How Substitutions Change a Predicted Binder for a Cupin Domain Protein

Target, a cupin domain protein from Mycobacteriales: MPNRVIHARLDTLPTESLAGGALVRTAVRGDQSLITINWFHPGHSVQTPPPHSHPFDQVSFVFSGKIGFDVDGEVYEVAAGEVLHIPADAPHTAWLIGDEVALNVDVYAPVRDDYRHLVAHQADAFND
Starting binder, 64 residues: MPKFKKLSEEKLKRYDKMMRDFLAAVFKEDGIELDVPDDMTYDEADKIAEEYLKANGKPYPNFI

Folding the sequences together gives this model.
Amino acid sequence: MPNRVIHARLDTLPTESLAGGALVRTAVRGDQSLITINWFHPGHSVQTPPPHSHPFDQVSFVFSGKIGFDVDGEVYEVAAGEVLHIPADAPHTAWLIGDEVALNVDVYAPVRDDYRHLVAHQADAFND
Amino acid sequence: MPKFKKLSEEKLKRYDKMMRDFLAAVFKEDGIELDVPDDMTYDEADKIAEEYLKANGKPYPNFI
Repeated sequence: MPNRVIHARLDTLPTESLAGGALVRTAVRGDQSLITINWFHPGHSVQTPPPHSHPFDQVSFVFSGKIGFDVDGEVYEVAAGEVLHIPADAPHTAWLIGDEVALNVDVYAPVRDDYRHLVAHQADAFND
Repeated sequence: MPKFKKLSEEKLKRYDKMMRDFLAAVFKEDGIELDVPDDMTYDEADKIAEEYLKANGKPYPNFI
């Protein structure tokens, strides 16, 4: 039977880099969930991405640093130790606040099809 | 703006502007000063940005 267990340091997982390194991302999935791990790096001249929406909700944690979120036209400054629930269909975008790396973790269910490439490192554990 | 029908007119105008600014930045990164009309809608600018990024093998950024 294939080994379905993953145990790894987050900094060893394969990453993608966006906006010249302003956002570095990896992910881990389960059968019914996908979790992204996002490092927002300071020192980049980055245009905040435009708001987008999707028909599923997400739960966004911040574990270090501070991140600004715009959800449905309202701004939330989310600091380390805080969580934000973003309802389905709510337009949203985010940006780094301050000059320190921020760690944001987003939880999605079901698995996001557009993020399946991020969990290719787990392909042997899943057959979908 | 069918994608954001629930938003007030003020919030929709702000989102239109955010998308126009993003479109300009996408082209400016490649050294192109794109003239973006100040009445271009979110959907119009998004379509242009998406097609340009795809044609140039660049990801559409989705930070969250």

What does the binder face? The target's site joins strand residues, among them Phe40, Phe69, Asp70, Glu74 and Ala94, to loops holding Pro49, Pro50, Pro51, His52, Gly73 and Pro91. It is part greasy, part acidic. In the starting design, helix 1 lays Met18, Met19 and Phe22 on the target's prolines, while Lys11 and Arg14 form salt bridges with its Glu74 and Asp70. The binder's C-terminal loop, ending at Ile64, reaches the strands.

Structures and outcomes alike are computed, not measured: a change in binding here means a change in how a structure prediction model rates that variant's interface.

1. Q: Met19 sits in helix 1; Asn62 and Ile64 sit in the C-terminal loop. Tell me whether M19I, N62Q and I64L together leave the binder binding the target better or worse than the starting design.
A: Better, by prediction, so this becomes the working design. Ile19 still rests on the target's Pro50, and Gln62 keeps its hydrogen bond to His52. Leu64 stays against Phe69, His92, Thr93 and Ala94, and its backbone now bonds to Arg112 as well as His52. One greasy side chain replaces another at 19 and 64, which probably suits these surfaces, but the three substitutions cannot be credited separately.

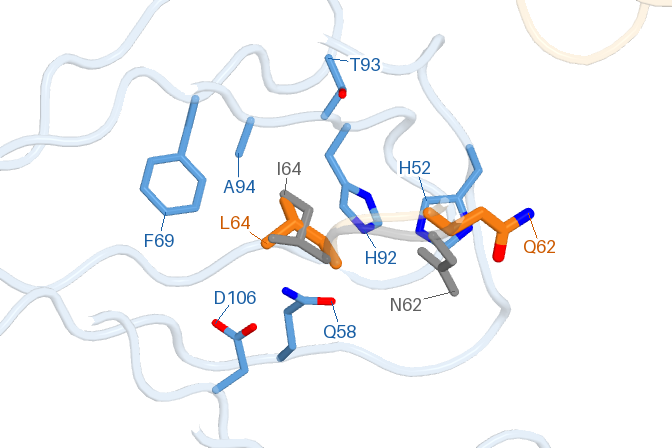
Close-up of I64L and N62Q, with the old side chains gray, the new ones orange and the target's His52, Gln58, Phe69, His92, Thr93, Ala94 and Asp106 blue. Each close-up shows one of several predicted models, with close polar atoms joined by dashes; the text counts only contacts that most of the models share.

2. Q: If the binder carried Y15F, A25S and E29I, all in helix 1, would its predicted binding to the target get stronger?
A: No, it is expected to weaken greatly, and the working design stays. Before, Tyr15 touches the target's Pro51, Asp70 and Gly73 and hydrogen-bonds to Asp70 and the backbone of Gly73; Ala25 lies on Ser45 and Val46; Glu29 bonds to the backbone of Gly20. Afterwards the model settles on no reliable placement. Phenylalanine lacks tyrosine's hydroxyl, so lost polar contacts may contribute, though three changes arrive together.

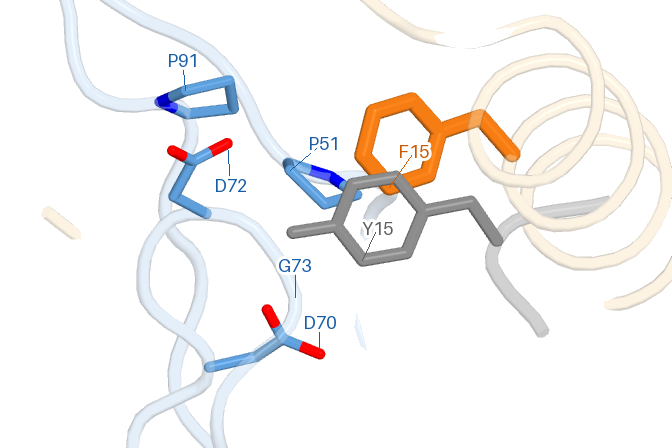
Close-up of Y15F with the target's Pro51, Asp70, Asp72, Gly73 and Pro91.

3. Q: Is this binder improved by A25I alone, in helix 1?
A: It appears not; predicted binding worsens greatly, and the substitution is dropped. Ala25 is a small side chain lying on the target's Ser45 and Val46. With isoleucine there, the model no longer places the binder with confidence, so no new contacts can be read. The likeliest reason is size: the larger side chain may not fit where alanine does.

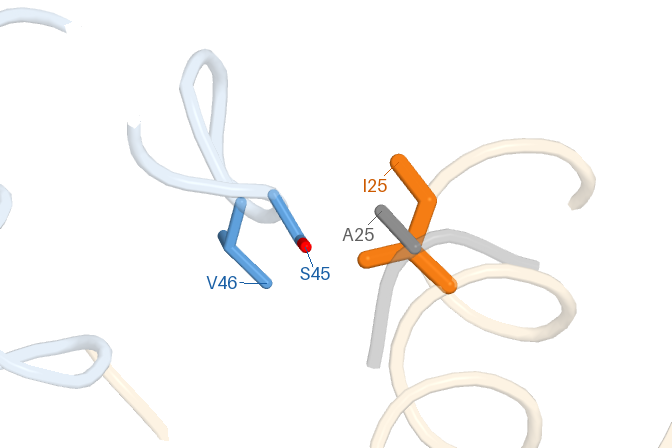
Close-up of A25I with the target's Ser45 and Val46.

4. Q: Would the variant with M18F in helix 1, plus Y60I and Q62N in the C-terminal loop, be a stronger or a weaker candidate for binding the target?
A: Much weaker, the model suggests, so the working design is unchanged. It has Met18 against the target's Thr48, Pro51 and Thr93, Tyr60 on Pro50, and Gln62 hydrogen-bonded to His52. None of these contacts can be traced in the variant, whose pose is uncertain. Isoleucine gives up the aromatic ring that meets Pro50, a possible cost, but the result belongs to all three.

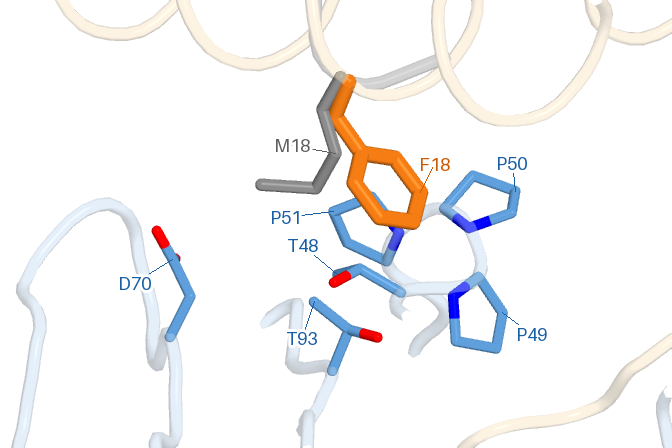
Close-up of M18F, laid onto the earlier design's pose, with the target's Thr48, Pro49, Pro50, Pro51, Asp70 and Thr93.

5. Q: What does Q62H, in the C-terminal loop, do to the binder's predicted affinity for the target?
A: It lowers it, and glutamine stays in the working design. His62 still touches the target's His52 and keeps its backbone hydrogen bond to Arg25, but the side-chain bond that Gln62 makes to His52 is gone. That loss plausibly matters more than the hydrogen bond Tyr42, in helix 2, regains to the backbone of Pro51.

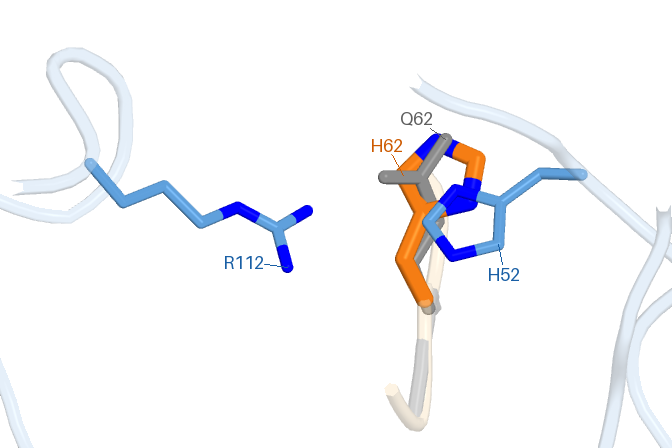
Close-up of Q62H with the target's His52 and Arg112.

6. Q: Would A25P and K28I in helix 1, with Y60P in the C-terminal loop, hurt the binder's predicted grip on the target?
A: Yes, the model expects a large loss, and the set is rejected. Ala25 lies on the target's Ser45 and Val46, Lys28 only grazes Ser45, and Tyr60 covers Pro50. The variant has no dependable pose to compare. Proline commonly disrupts helices, so A25P may be costly, but its share cannot be separated from the others.

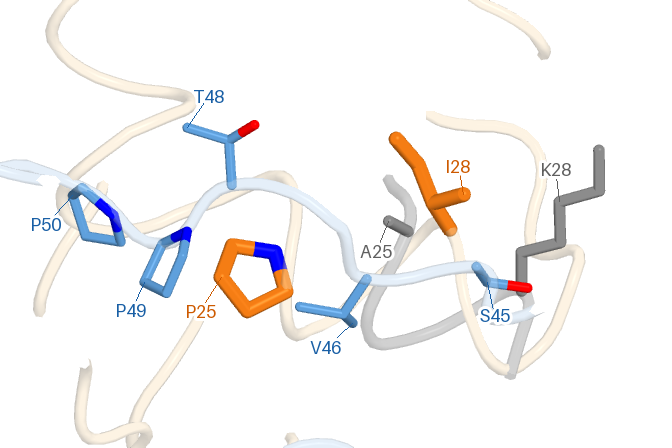
Close-up of A25P and K28I, laid onto the earlier design's pose, with the target's Ser45, Val46, Thr48, Pro49 and Pro50.

7. Q: Phe4 sits in the loop before helix 1. Tell me whether F4R leaves the binder binding the target better or worse than the working design.
A: Much worse, by prediction, so phenylalanine remains. Phe4 rests on the target's Pro51 and Pro91, a greasy pairing. Arginine is charged and would not replace that contact like for like, which may be part of the cost. The model gives no trustworthy placement for the variant, so where Arg4 goes is unknown.

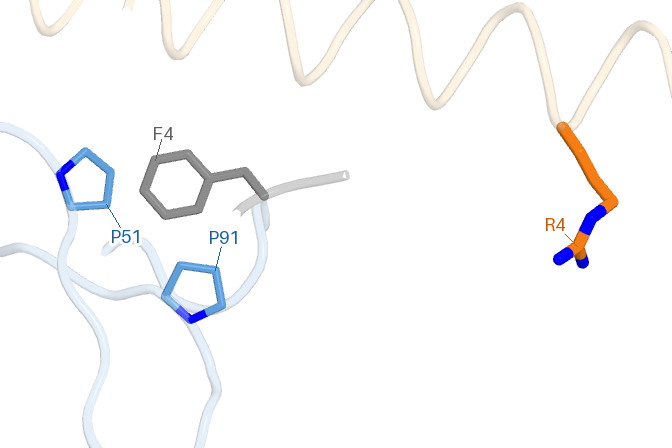
Close-up of F4R, laid onto the earlier design's pose, with the target's Pro51 and Pro91.

8. Q: If the binder carried F4A in the first loop, with R14K and F22W in helix 1, would its predicted binding get stronger?
A: No, it is expected to weaken severely, and the working design stands. There, Phe4 covers the target's Pro51 and Pro91, Arg14 pairs with Asp70 and bonds to the backbone of Gly73, and Phe22 meets Val46, Pro49 and Pro50. R14K keeps the positive charge, while F4A removes most of a greasy side chain, a possible factor. With no settled pose, the three effects stay tangled.

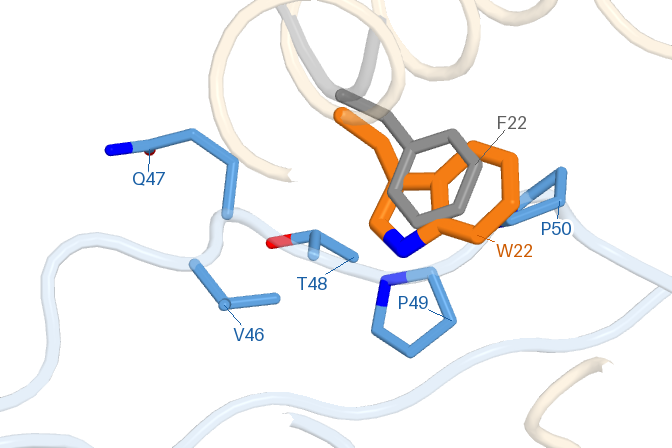
Close-up of F22W with the target's Val46, Gln47, Thr48, Pro49 and Pro50.

9. Q: Is this binder improved by F4R in the first loop, M18N in helix 1 and Q62H in the C-terminal loop, made together?
A: It appears so; predicted binding improves, and this is the new working design. Arg4 finds no steady contact on the target. Asn18 keeps touching Thr48 and gains a hydrogen bond to its backbone, while His62 stays on His52 without the side-chain bond. Nearby, Pro2 now meets the target's Asp72 and Pro91, and Lys11 bonds to the backbone of Gly73. F4R and Q62H each look harmful alone on the previous design, so the gain may depend on Asn18's polar contact or on the combination; M18N is not tested alone.

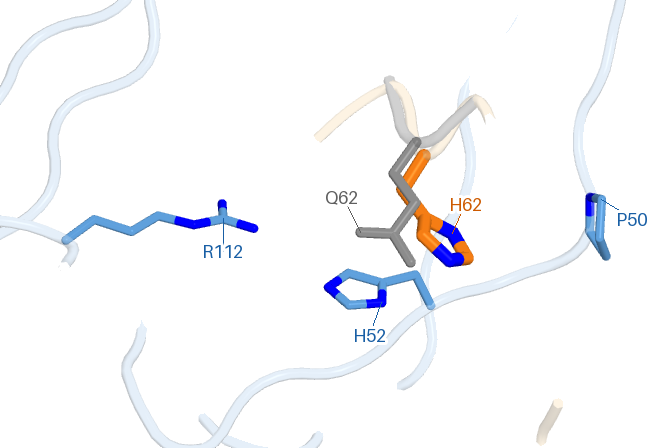
Close-up of Q62H with the target's Pro50, His52 and Arg112.

10. Q: Would the variant with P2Y in the first loop, plus Y60H and F63V in the C-terminal loop, be a stronger or a weaker candidate for binding the target?
A: Much weaker, it is predicted, so none is kept. In the working design Pro2 touches the target's Asp72 and Pro91, Tyr60 covers Pro50, and Phe63 fills a greasy patch of Leu18, Ala19, Leu23, Phe40 and Pro49. Valine is much smaller than phenylalanine and may fill that patch poorly. The uncertain pose leaves the blame shared.

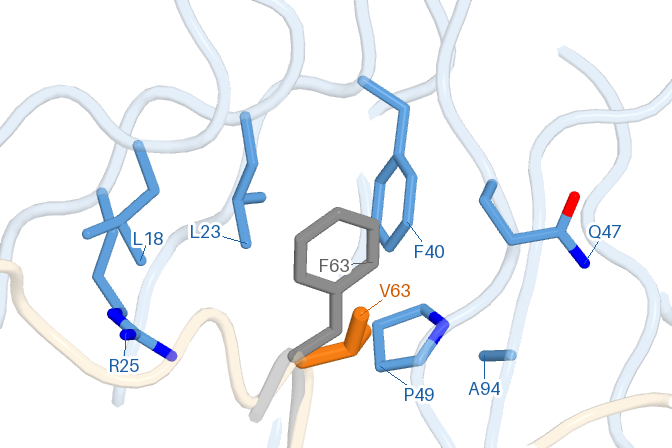
Close-up of F63V with the target's Leu18, Leu23, Arg25, Phe40, Gln47, Pro49 and Ala94.

11. Q: What does P2K, near the start of the first loop, do to the binder's predicted affinity for the target?
A: It lowers it, so proline stays. Pro2's contacts with the target's Asp72 and Pro91 vanish, and Lys2 holds nothing steadily, although its positive charge might have suited Asp72. Lys11 also loses its hydrogen bond to the backbone of Gly73, and Tyr15 no longer packs there. The lost contacts probably account for the drop.

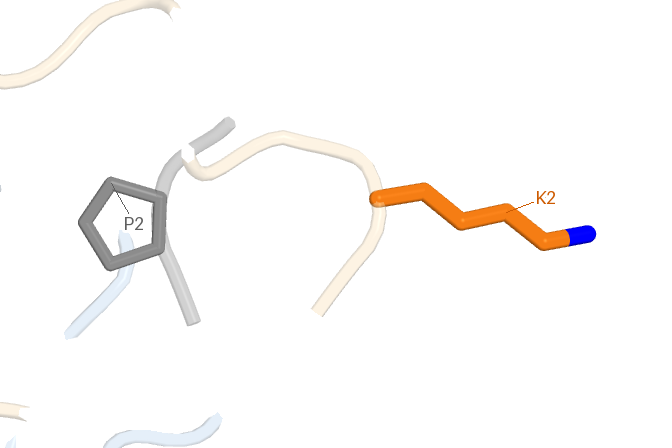
Close-up of P2K, with the old binder laid onto the new pose and no target residue close enough to be drawn.

12. Q: Would A25V, in helix 1, hurt the binder's predicted grip on the target?
A: Yes, badly, according to the model, and alanine is retained. Ala25 still lies on the target's Ser45 and Val46 in the working design; valine leaves no confident placement. Valine is only modestly larger than alanine, so space here may be tight, the same inference that fits isoleucine.

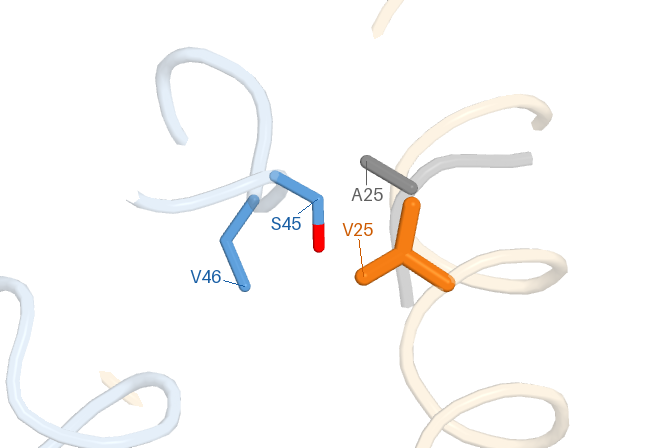
Close-up of A25V with the target's Ser45 and Val46.

13. Q: Tell me whether K11V, in helix 1, leaves the binder binding the target better or worse than the working design.
A: Much worse, by prediction, so lysine stays. Lys11 forms a salt bridge with the target's Glu74 and a hydrogen bond to the backbone of Gly73. Val11 makes no steady contact, Pro2 lets go of Asp72 and Pro91, and Leu64 gains only Thr93. Valine has no charge to offer Glu74, the likeliest reason for the loss.

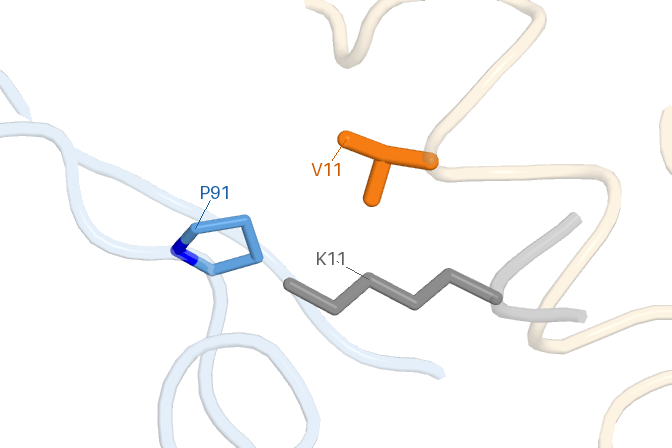
Close-up of K11V, with the old binder laid onto the new pose, and the target's Pro91.

14. Q: If the binder carried P2H in the first loop, R14Y in helix 1 and P61I in the C-terminal loop, would its predicted binding get stronger?
A: No, it is expected to weaken greatly, and the working design is untouched. It has Pro2 on the target's Asp72 and Pro91, Arg14 paired with Asp70, and Pro61 against Ala19. Tyrosine cannot supply arginine's positive charge to Asp70, one plausible cost. The pose is unreliable, and no single substitution can be held responsible.

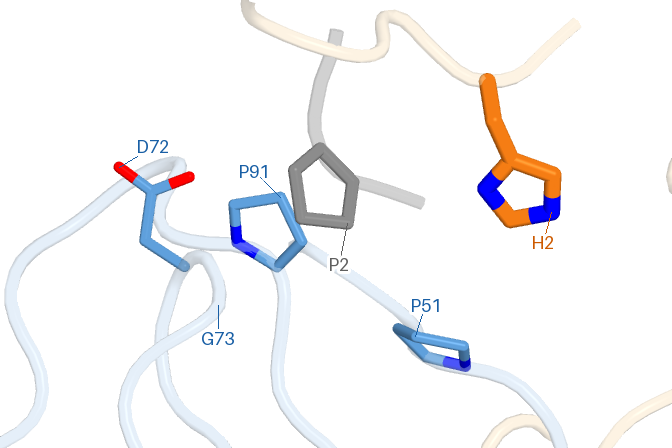
Close-up of P2H, laid onto the earlier design's pose, with the target's Pro51, Asp72, Gly73 and Pro91.

15. Q: Is this binder improved by A25L and K28L in helix 1 with H62Y in the C-terminal loop?
A: It appears not; predicted binding falls sharply, and all three are discarded. Ala25 touches the target's Ser45 and Val46, Lys28 only skims Ser45, and His62 lies on His52. No placement of the new side chains can be trusted. Leucine at 25 is again larger than alanine, which may hurt, but the trial does not isolate it.

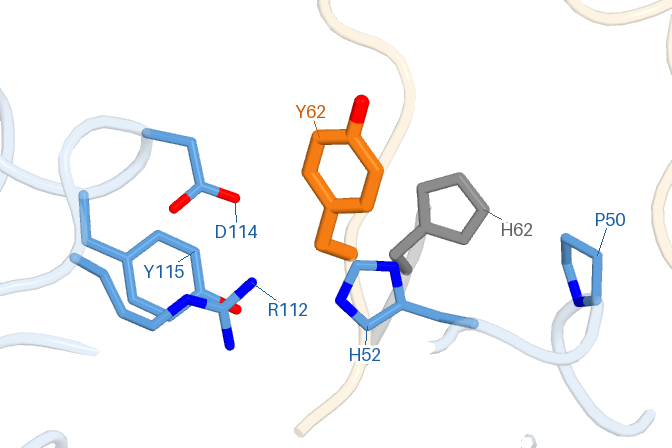
Close-up of H62Y with the target's Pro50, His52, Arg112, Asp114 and Tyr115.

16. Q: Would the variant with Y15Q and A25S in helix 1, plus P61L in the C-terminal loop, be a stronger or a weaker candidate for binding the target?
A: Much weaker, the model indicates, so the working design continues. Tyr15 touches the target's Pro51, Asp70 and Gly73, with hydrogen bonds to Asp70 and the backbone of Gly73; Ala25 and Pro61 make smaller contacts. Glutamine is polar but lacks the aromatic ring, a possible weakness. Without a firm pose, the shares stay unknown.

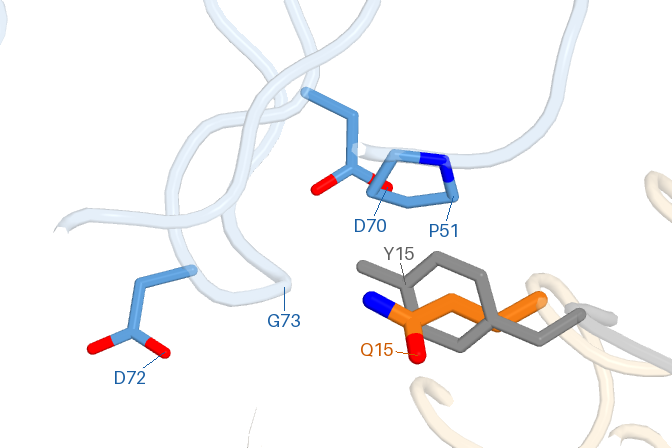
Close-up of Y15Q with the target's Pro51, Asp70, Asp72 and Gly73.

17. Q: What does H62N, in the C-terminal loop, do to the binder's predicted affinity for the target?
A: It lowers it greatly, so histidine stays. Yet Asn62 keeps the backbone hydrogen bond to the target's Arg25, still touches His52 and adds a hydrogen bond to Tyr115. Pro61 and Leu64 gain contacts with Pro49 and Thr93, while Ala25 loses Val46. These contacts do not explain so large a drop.

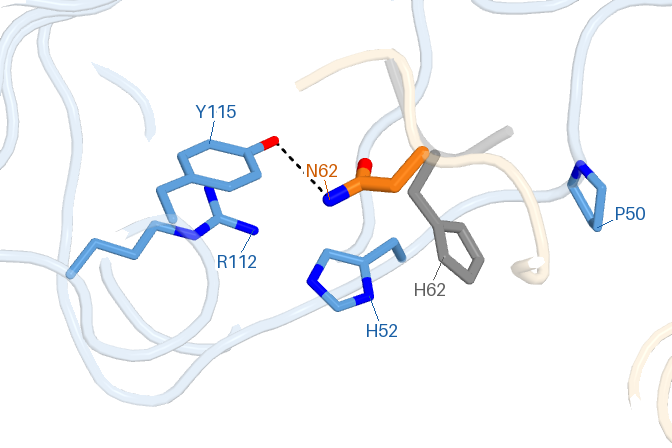
Close-up of H62N with the target's Pro50, His52, Arg112 and Tyr115.

18. Q: Would V26I, in helix 1, hurt the binder's predicted grip on the target?
A: Yes, severely, by the model's estimate, and valine is kept. Val26 merely grazes the target's Val46, and isoleucine is just slightly larger and equally greasy. The variant's pose is not dependable, and the earlier contacts offer no clear reason for the loss.

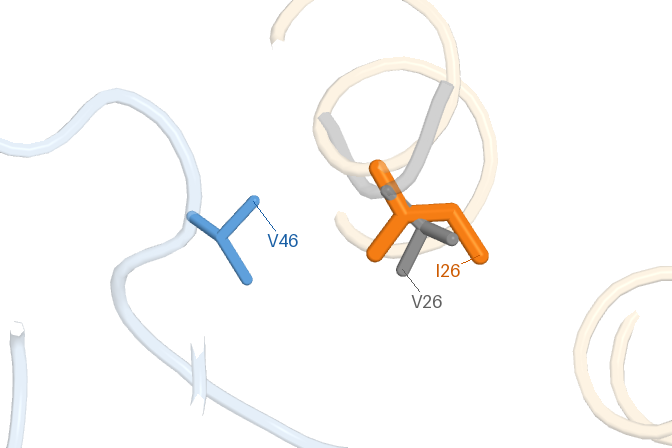
Close-up of V26I with the target's Val46.

19. Q: Tell me whether F63M, in the C-terminal loop, leaves the binder binding the target better or worse than the working design.
A: Better, by prediction, and it is carried forward. Phe63 covers the target's Leu18, Ala19, Leu23, Phe40 and Pro49, with a backbone hydrogen bond to Arg25. Met63 gives up that bond and several contacts, keeping Phe40 and Pro49 and adding Ala94. Asn18 gains a hydrogen bond to Gln47, though Arg14 loses its bond to the backbone of Gly73. Methionine is still greasy, which suits this patch, but the mixed contacts do not fully explain the gain.

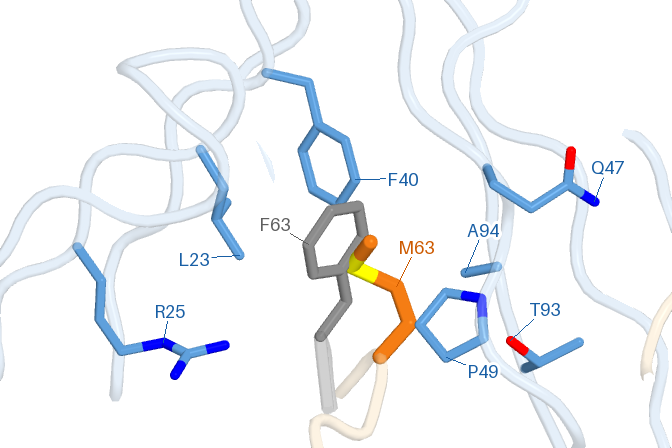
Close-up of F63M with the target's Leu23, Arg25, Phe40, Gln47, Pro49, Thr93 and Ala94.

The overall best is this last design, which differs from the start by F4R, M18N, M19I, N62H, F63M and I64L and is predicted to bind far better.
Final binder: MPKRKKLSEEKLKRYDKNIRDFLAAVFKEDGIELDVPDDMTYDEADKIAEEYLKANGKPYPHML

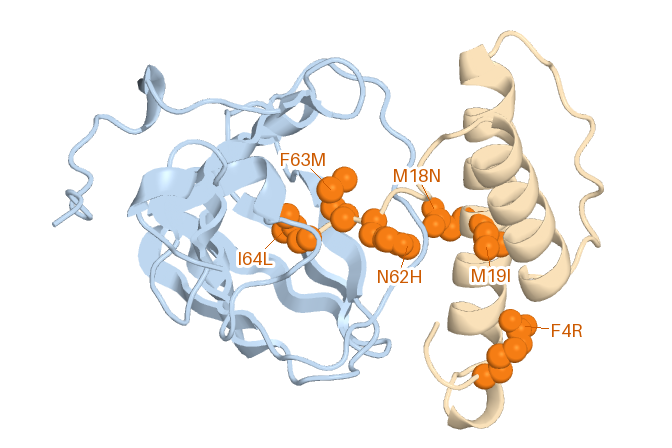
The whole final complex, with the target pale blue, the binder pale orange and the side chains that differ from the start shown as orange spheres.

So what does this target want from a binder? The predictions favor a positive charge at position 11, facing the target's Glu74; valine there costs a great deal. They favor Tyr15, which combines a ring with hydrogen bonds to Asp70 and Gly73, though its replacements were tried only alongside other changes.

Position 25 asks for something small. Valine and isoleucine each fail alone in the model, and serine, proline and leucine appear only in failing groups. Position 18 accepts asparagine, which can bond to Thr48 and Gln47, within a successful combination.

Greasy side chains suit the target's prolines and strands: isoleucine at 19, phenylalanine at 22, tyrosine at 60, methionine at 63 and leucine at 64. Proline at 2 is favored over lysine, beside Asp72 and Pro91.

Two positions call for caution. At 4, arginine looks harmful alone yet sits in the best design; at 62, histidine first loses to glutamine, then succeeds in company. The predictions therefore favor retesting a substitution when its surroundings change, and avoiding bulk at 25, loss of charge at 11, and trust in contact counts alone.